The target was a thioredoxin-dependent peroxiredoxin from Clostridium sp.

Target sequence: MSNLKLLNNKAPEFSLKGSDGKTHNLNEYKGKKVILYFYPKDNTPGCTIQAEEFRDNNDEIEKSNAVVLGISKDSIDSHNNFIEKLDLPFILLSDENGDVCKTYGVLKEKTMSIQRSTFLIDEEGTIVYENRNVSPKDQGNEILKVLKNLN

Starting minibinder sequence: MRMKDILDELAEEYKGNPEFNKYIDEMIRLAEKMESLLEEMEKMPMSPEAMEIYLKLWEEFEKADDILQKLAQ

Folding the sequences together gives this model.
Amino acid sequence: MSNLKLLNNKAPEFSLKGSDGKTHNLNEYKGKKVILYFYPKDNTPGCTIQAEEFRDNNDEIEKSNAVVLGISKDSIDSHNNFIEKLDLPFILLSDENGDVCKTYGVLKEKTMSIQRSTFLIDEEGTIVYENRNVSPKDQGNEILKVLKNLN
Amino acid sequence: MRMKDILDELAEEYKGNPEFNKYIDEMIRLAEKMESLLEEMEKMPMSPEAMEIYLKLWEEFEKADDILQKLAQ
Repeated sequence: MSNLKLLNNKAPEFSLKGSDGKTHNLNEYKGKKVILYFYPKDNTPGCTIQAEEFRDNNDEIEKSNAVVLGISKDSIDSHNNFIEKLDLPFILLSDENGDVCKTYGVLKEKTMSIQRSTFLIDEEGTIVYENRNVSPKDQGNEILKVLKNLN
Repeated sequence: MRMKDILDELAEEYKGNPEFNKYIDEMIRLAEKMESLLEEMEKMPMSPEAMEIYLKLWEEFEKADDILQKLAQ
């Protein structure tokens, strides 16, 4: 599993259960941009800040033909609690065994901890932006800037 | 599985390696402090001061975790 840059390559496919009770495949989002972010754990301060940054910018993100998908190793029940507390308008996906995190090279395998990372996947499924050292506070401004540069 | 349980297992696995266990011990200490703050957040909103402390603890935890990953290579 490569921790090299995935930039300009096809995003690795996945099939994960989402907070909406459905299984989601990455390829179902062809025709839209996907902001795919990996975060350590529901209901922690940094992850709350990051999720709020995406929530507070969701309207502008949707105007750019983009959707947000979050991935962590938390259960669906944890995701639903997190969404309810913060009123999140996007789907959280559950990667409990960490296999998708490993495929994207964001799993610190000894501790099974996730390196906070954000990818932008274009309408054809190609990774056009990746940041493997994300600061939660900067995510809103950073992603809006990236989306503007693609238009 | 809780992070402390994972770290305890790693400490046993690497008990003959003092440098590795130095970072495990630091991570356990940081995790315990962070868990205490999260338990308070379940009862009442975390103050801005407590939030700042948690974020600094997490930053130190990530640094130790990265070093630990490199030592395990």

All structures and outcomes described here were computed rather than measured, so every statement about binding is a prediction.

## Variant 1: L38M+Q69M

Binder L38, in helix 2, rested against target T44 and P45. Q69, in helix 3, lay against target K108 and K110 and hydrogen-bonded to T111 and the K110 backbone. The variant scored far below the incumbent, the starting design. No reliable pose emerged, possibly because methionine cannot reproduce glutamine's hydrogen bonds.

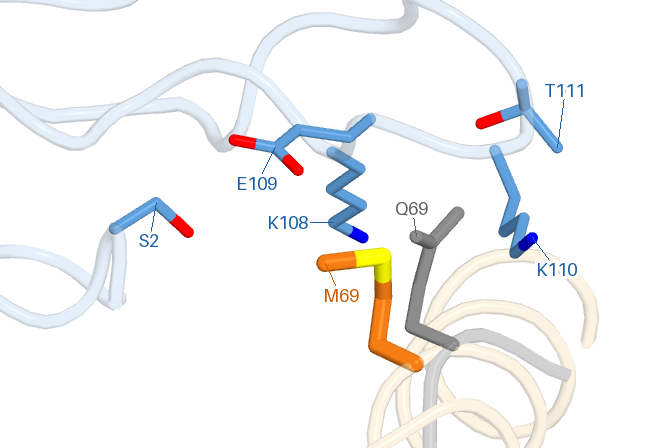
Q69M near target K108, K110 and T111, with the old side chain gray, the new one orange and target residues blue. Here and below, any dashes link polar atoms that lie close in one sampled model; some don't hold up in repeat predictions, and the text doesn't count them.

## Variant 2: L55D+E62I

In helix 3, L55 touched target P45, while E62 grazed target K108. This pair scored far below the incumbent and could not be placed with confidence. A carboxylate beside the nonpolar proline ring may have been costly.

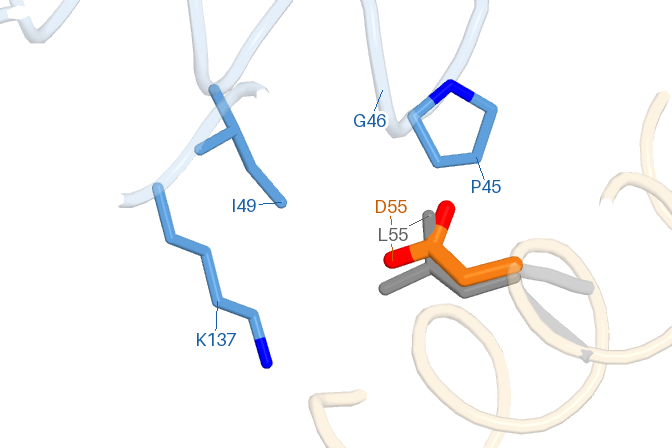
L55D, overlaid on the earlier pose, near target P45, G46 and I49.

## Variant 3: L10K+E62M

L10, in helix 1, leaned on target K110, which lay along the same stretch as K108, grazed by E62. The score fell far below the incumbent's. The pose was uncertain, and repulsion between the new lysine and K110 was one possible cause.

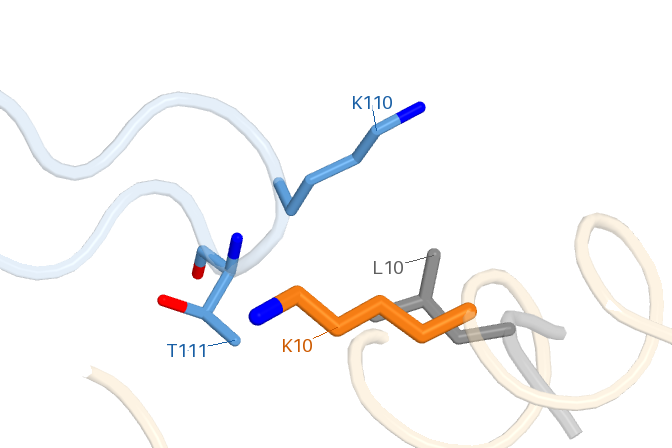
L10K, overlaid on the earlier pose, near target K110 and T111.

## Variant 4: Y54F+E62M

Y54, in helix 3, contacted target P45 and was mutated together with the peripheral E62. The variant scored far below the incumbent, without a dependable pose. Phenylalanine retains the ring, so the lost hydroxyl or the lost acid may have mattered.

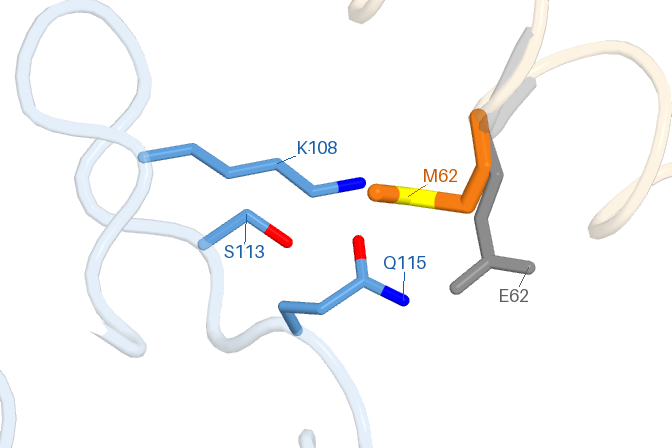
E62M, overlaid on the earlier pose, near target K108, S113 and Q115.

## Variant 5: M41F+D66S

M41, in helix 2, brushed target N43, and D66, in helix 3, formed a salt bridge with target K108. Together the mutations scored far below the incumbent. F41 only skimmed target N43 and K85, and S66 held no lasting contact. Binder E62 took over the bridge, but Q69 lost its hydrogen bond to T111, suggesting incomplete compensation.

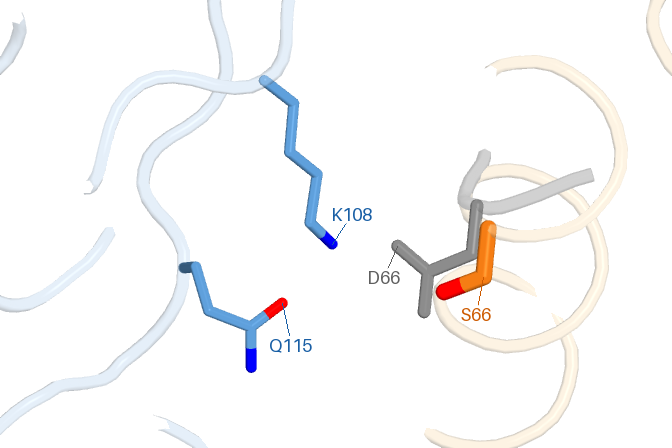
D66S near target K108 and Q115.

## Variant 6: Q69V+A72D

At the end of helix 3, Q69 hydrogen-bonded to the target's K110–T111 loop and A72 sat against K110. Far below the incumbent in score, this variant had no trustworthy pose. Valine lacks a polar side chain and favors helices poorly, either of which could have contributed.

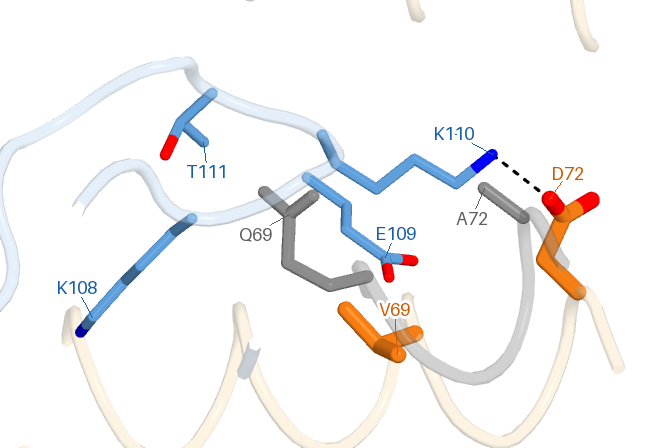
Q69V+A72D near target K108, K110 and T111.

## Variant 7: L55E+E62D

These mutations replaced the leucine on target P45 and shortened the acid near target K108. The result scored below the incumbent. E55 met target G46, hydrogen-bonded to its backbone and formed a salt bridge with target R116. D62 bridged to K108, and binder W58 settled against R116. These gains perhaps failed to offset the lost nonpolar contact with P45.

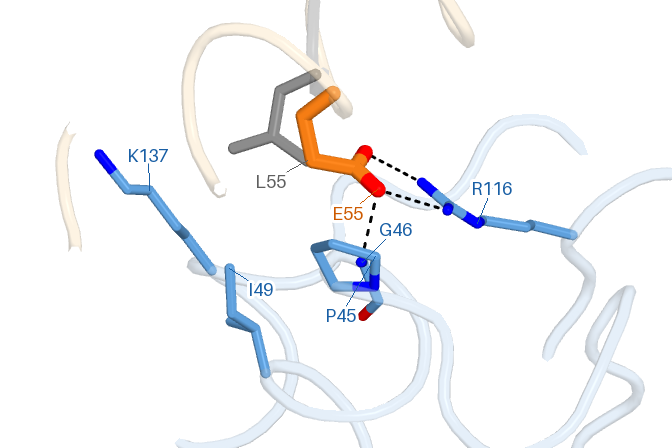
L55E near target P45, G46 and R116.

## Variant 8: L55F+Q69E

L55 had covered target P45, while the Q69 amide bonded to target K110 and T111. This variant also scored below the incumbent. F55 spread across target P45, G46 and I49. E69 bonded to the backbone of target M1, E109 and K110 but no longer to T111, a loss that may have outweighed the broader packing.

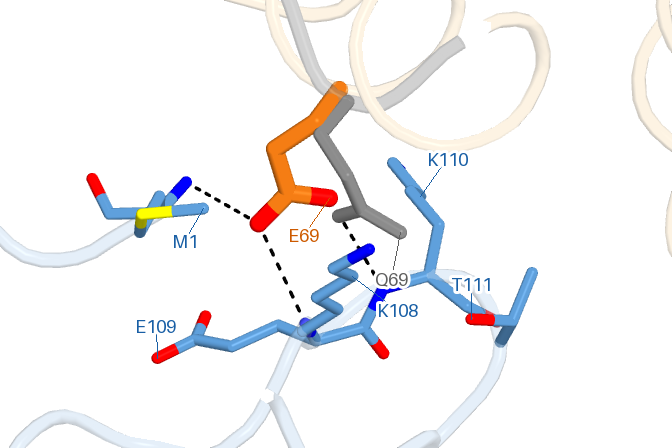
Q69E near target M1, E109, K110 and T111.

## Variant 9: L55M+E62N

The leucine on target P45 became methionine, and the acid near target K108 became a neutral amide. The pair scored far below the incumbent. No convincing pose was found, leaving no contacts to explain the drop.

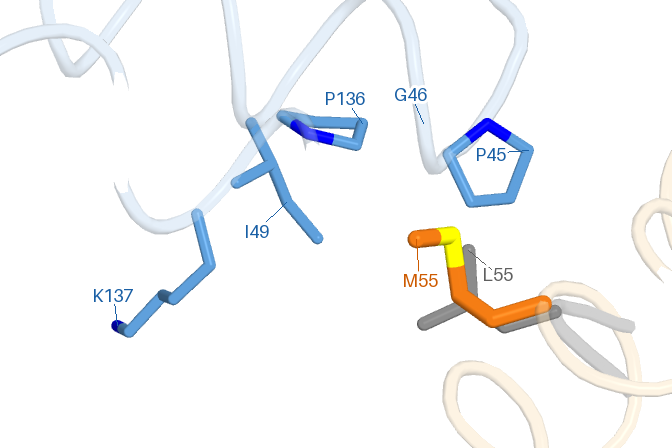
L55M near target P45, G46 and I49.

## Variant 10: D66I+L68Q

In helix 3, D66 paired with target K108 and L68 lay against target K110. The variant scored far below the incumbent and its placement was unresolved. Removing both a charge pair and a nonpolar contact plausibly loosened this end of the interface.

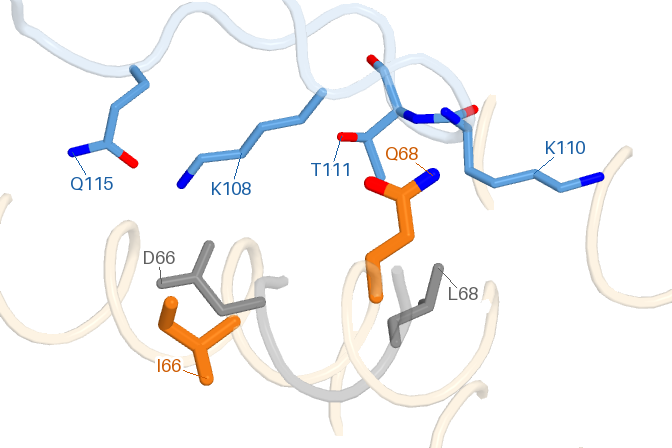
D66I+L68Q, overlaid on the earlier pose, near target K108 and K110.

## Variant 11: E13D+D66T

E13, in helix 1, lightly touched target K110, and D66 supplied the bridge to target K108. The score came in below the incumbent's. D13 lost contact and T66 merely brushed target K108 and Q115, although Q69 gained a bond to the target E109 backbone. As in variants 5 and 10, the missing charge at position 66 was a likely contributor.

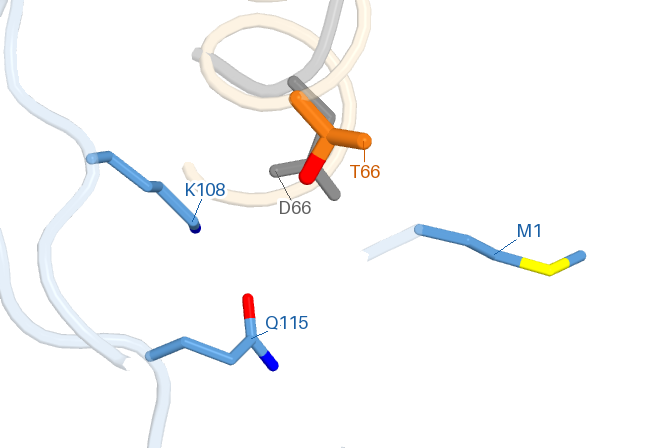
D66T near target K108 and Q115.

## Variant 12: M46R+W58E

M46, in the loop between helices 2 and 3, touched target P45, and W58, in helix 3, touched target P40. The variant scored above the incumbent and replaced it. R46 formed a salt bridge with target E52, and E58 with target R116. The binder's own E52 also paired with target K137, and D65 gained a hydrogen bond to target S113. Complementary charges probably suited this surface, though neither mutation was tested alone.

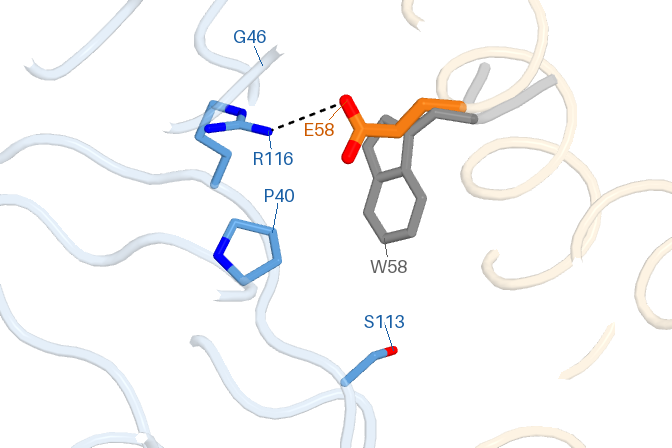
W58E near target P40 and R116.

## Variant 13: L7S+Y14D

In helix 1 of the new incumbent, L7 grazed target T111 and Y14 hydrogen-bonded to target K110. Their replacement scored far below the incumbent. Neither new residue kept a stable contact, and binder M3 came away from T111. The shorter side chains apparently could not span the gap.

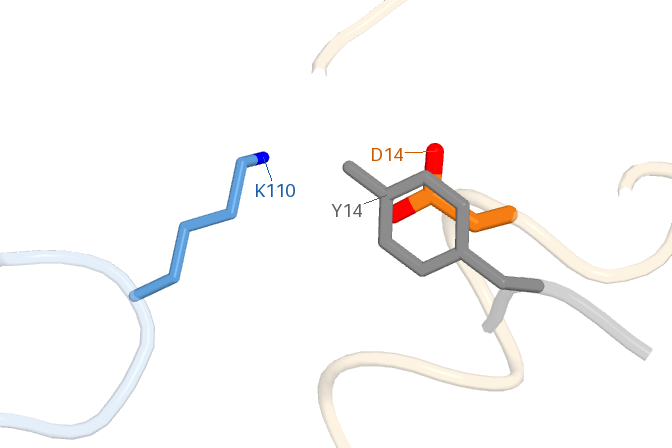
Y14D near target K110.

## Variant 14: E52W+L55H

Binder E52, in helix 3, bridged to target K137, while L55 now only skimmed target P45, G46, I49 and K137. The variant scored far below the incumbent. The pose shifted: W52 had no persistent partner, H55 brushed target K108, Q115 and N133, and D65 left K108. Losing the bridge while adding bulk may have displaced the helix.

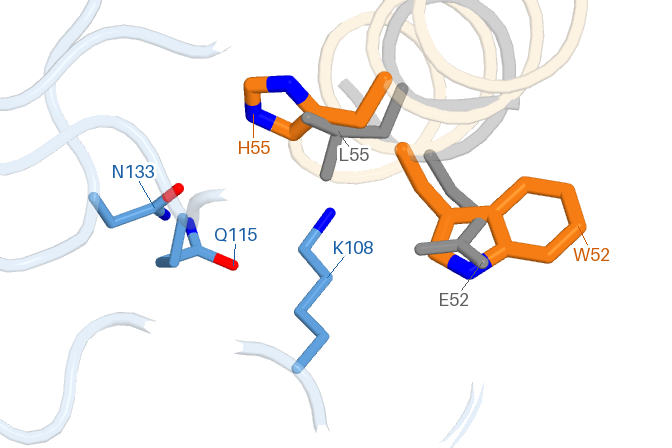
E52W+L55H, with the old binder overlaid on the new pose, near target K108, Q115 and N133.

## Variant 15: Y14D+D65Q

Y14 bonded to target K110. D65, in helix 3, lay against target K108 and T111 and hydrogen-bonded to T111 and S113. The combination scored far below the incumbent. Q65 preserved these contacts and L55 regained P45, but D14 made none, and the salt bridges from binder E52, E58 and D66 disappeared. Y14D, shared with variant 13, was a suspect, although the distant losses had no clear explanation.

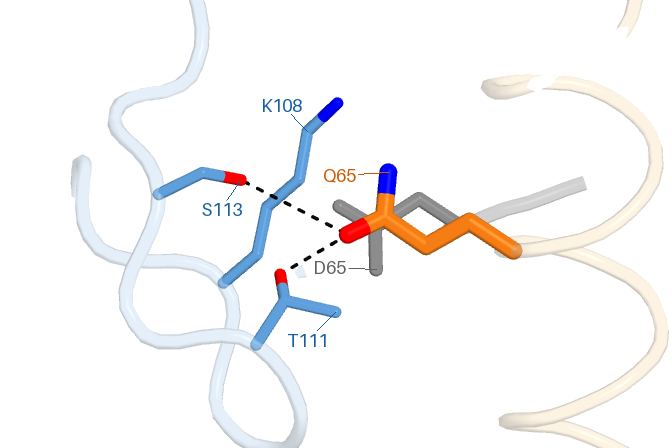
D65Q near target K108, T111 and S113.

## Variant 16: L55M+E62D

L55 made only glancing contact around target P45, as did E62 with target K108. Scoring above the incumbent, this variant was carried forward. M55 fitted against target P45, G46 and I49, while D62 remained peripheral. Flexible methionine probably filled this patch better. L55M had fared poorly in variant 9, however, so any benefit seemed to depend on the acid at 62, the mutations from variant 12, or both.

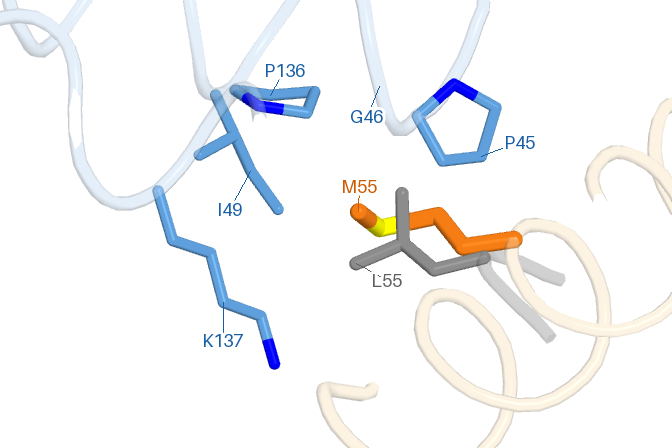
L55M near target P45, G46 and I49.

## Variant 17: L10G+M55I

L10 rested on target K110, and the newly adopted M55 spanned target P45, G46 and I49. The variant scored far below the incumbent. G10 made no lasting contact, M3 lost target T111, and I55 no longer reached P45. Glycine may have destabilized helix 1 while branched isoleucine covered less of the patch.

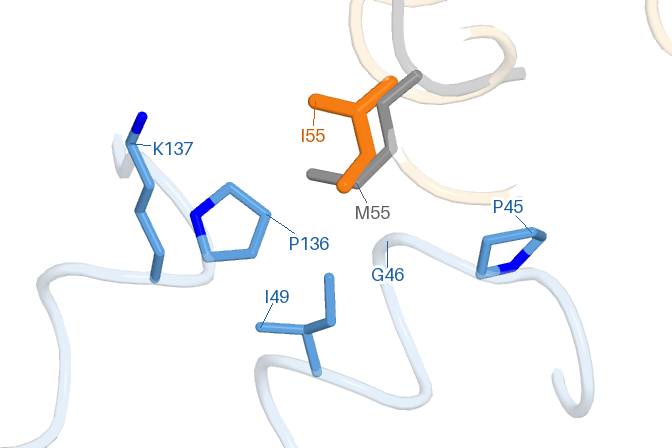
M55I near target P45, G46 and I49.

## Variant 18: L10F+M55I

Here the leucine on target K110 became aromatic, and the methionine over target P45, G46 and I49 again became isoleucine. The score was far below the incumbent's. F10 retained K110, but I55 missed I49 and binder E52 lost its bridge to target K137. Incomplete coverage in both M55I variants suggested a poorer shape match.

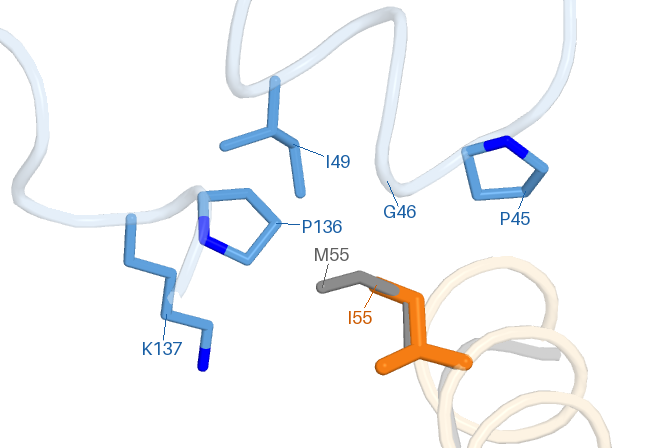
M55I near target P45, I49 and K137.

## Variant 19: L10Y+M51T

L10 contacted target K110, and M51, in helix 3, lay across target P45, T48 and I49. This pair scored far below the incumbent. Y10 reached target K110 and T111, whereas T51 kept only P45. Binder L38 gained P45, but M55 lost it, and the bonds from Y14 to K110 and E52 to K137 vanished. Threonine was probably too short, and tyrosine may have crowded Y14.

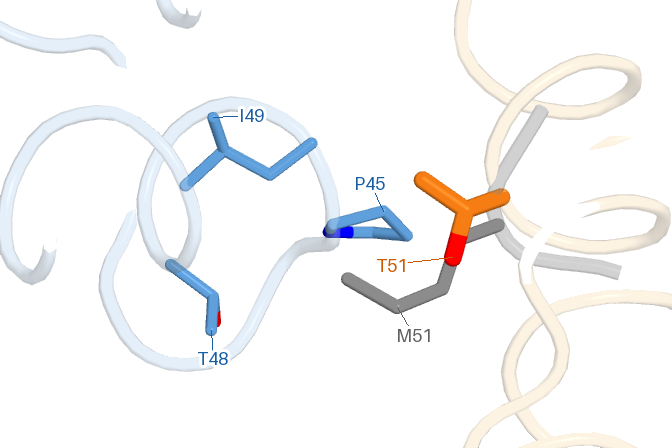
M51T near target P45, T48 and I49.

## The resulting design

Variant 16 was the best overall, carrying M46R+L55M+W58E+E62D. It scored far above the starting design and had a confidently predicted interface.

Final sequence: MRMKDILDELAEEYKGNPEFNKYIDEMIRLAEKMESLLEEMEKMPRSPEAMEIYMKLEEEFDKADDILQKLAQ

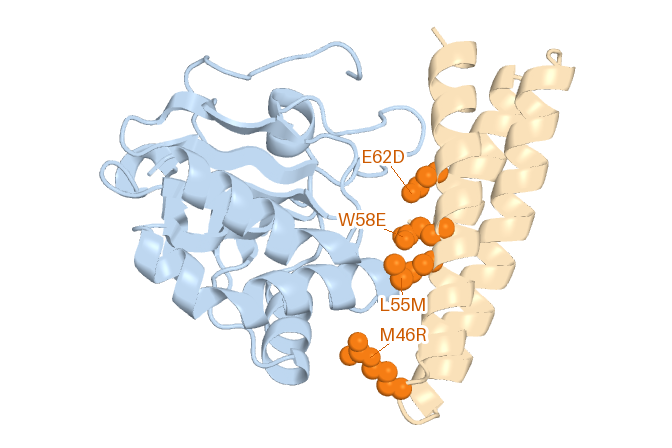
The final complex, with the target pale blue, the binder pale orange and side chains differing from the start as orange spheres.

The predictions favored nonpolar coverage of the target's T44–I49 patch, using flexible methionines at binder positions 51 and 55, supported by L38, M41 and Y54. Around it they favored complementary charges: binder R46 for target E52, and binder E52, E58 and D66 for target K137, R116 and K108, respectively. At the target's K108–S113 loop, the preferred design offered hydrogen bonds from Y14, D65 and Q69, a salt bridge from E13, and nonpolar contacts from M3, I6, L10 and A72.

The predictions argued against shortening the side chains at 14 and 51, replacing L10 or Q69, removing the acids at 52, 62 and 66, and placing polar, aromatic or β-branched residues at 55. Because every variant combined mutations, these preferences remained inferences about individual positions.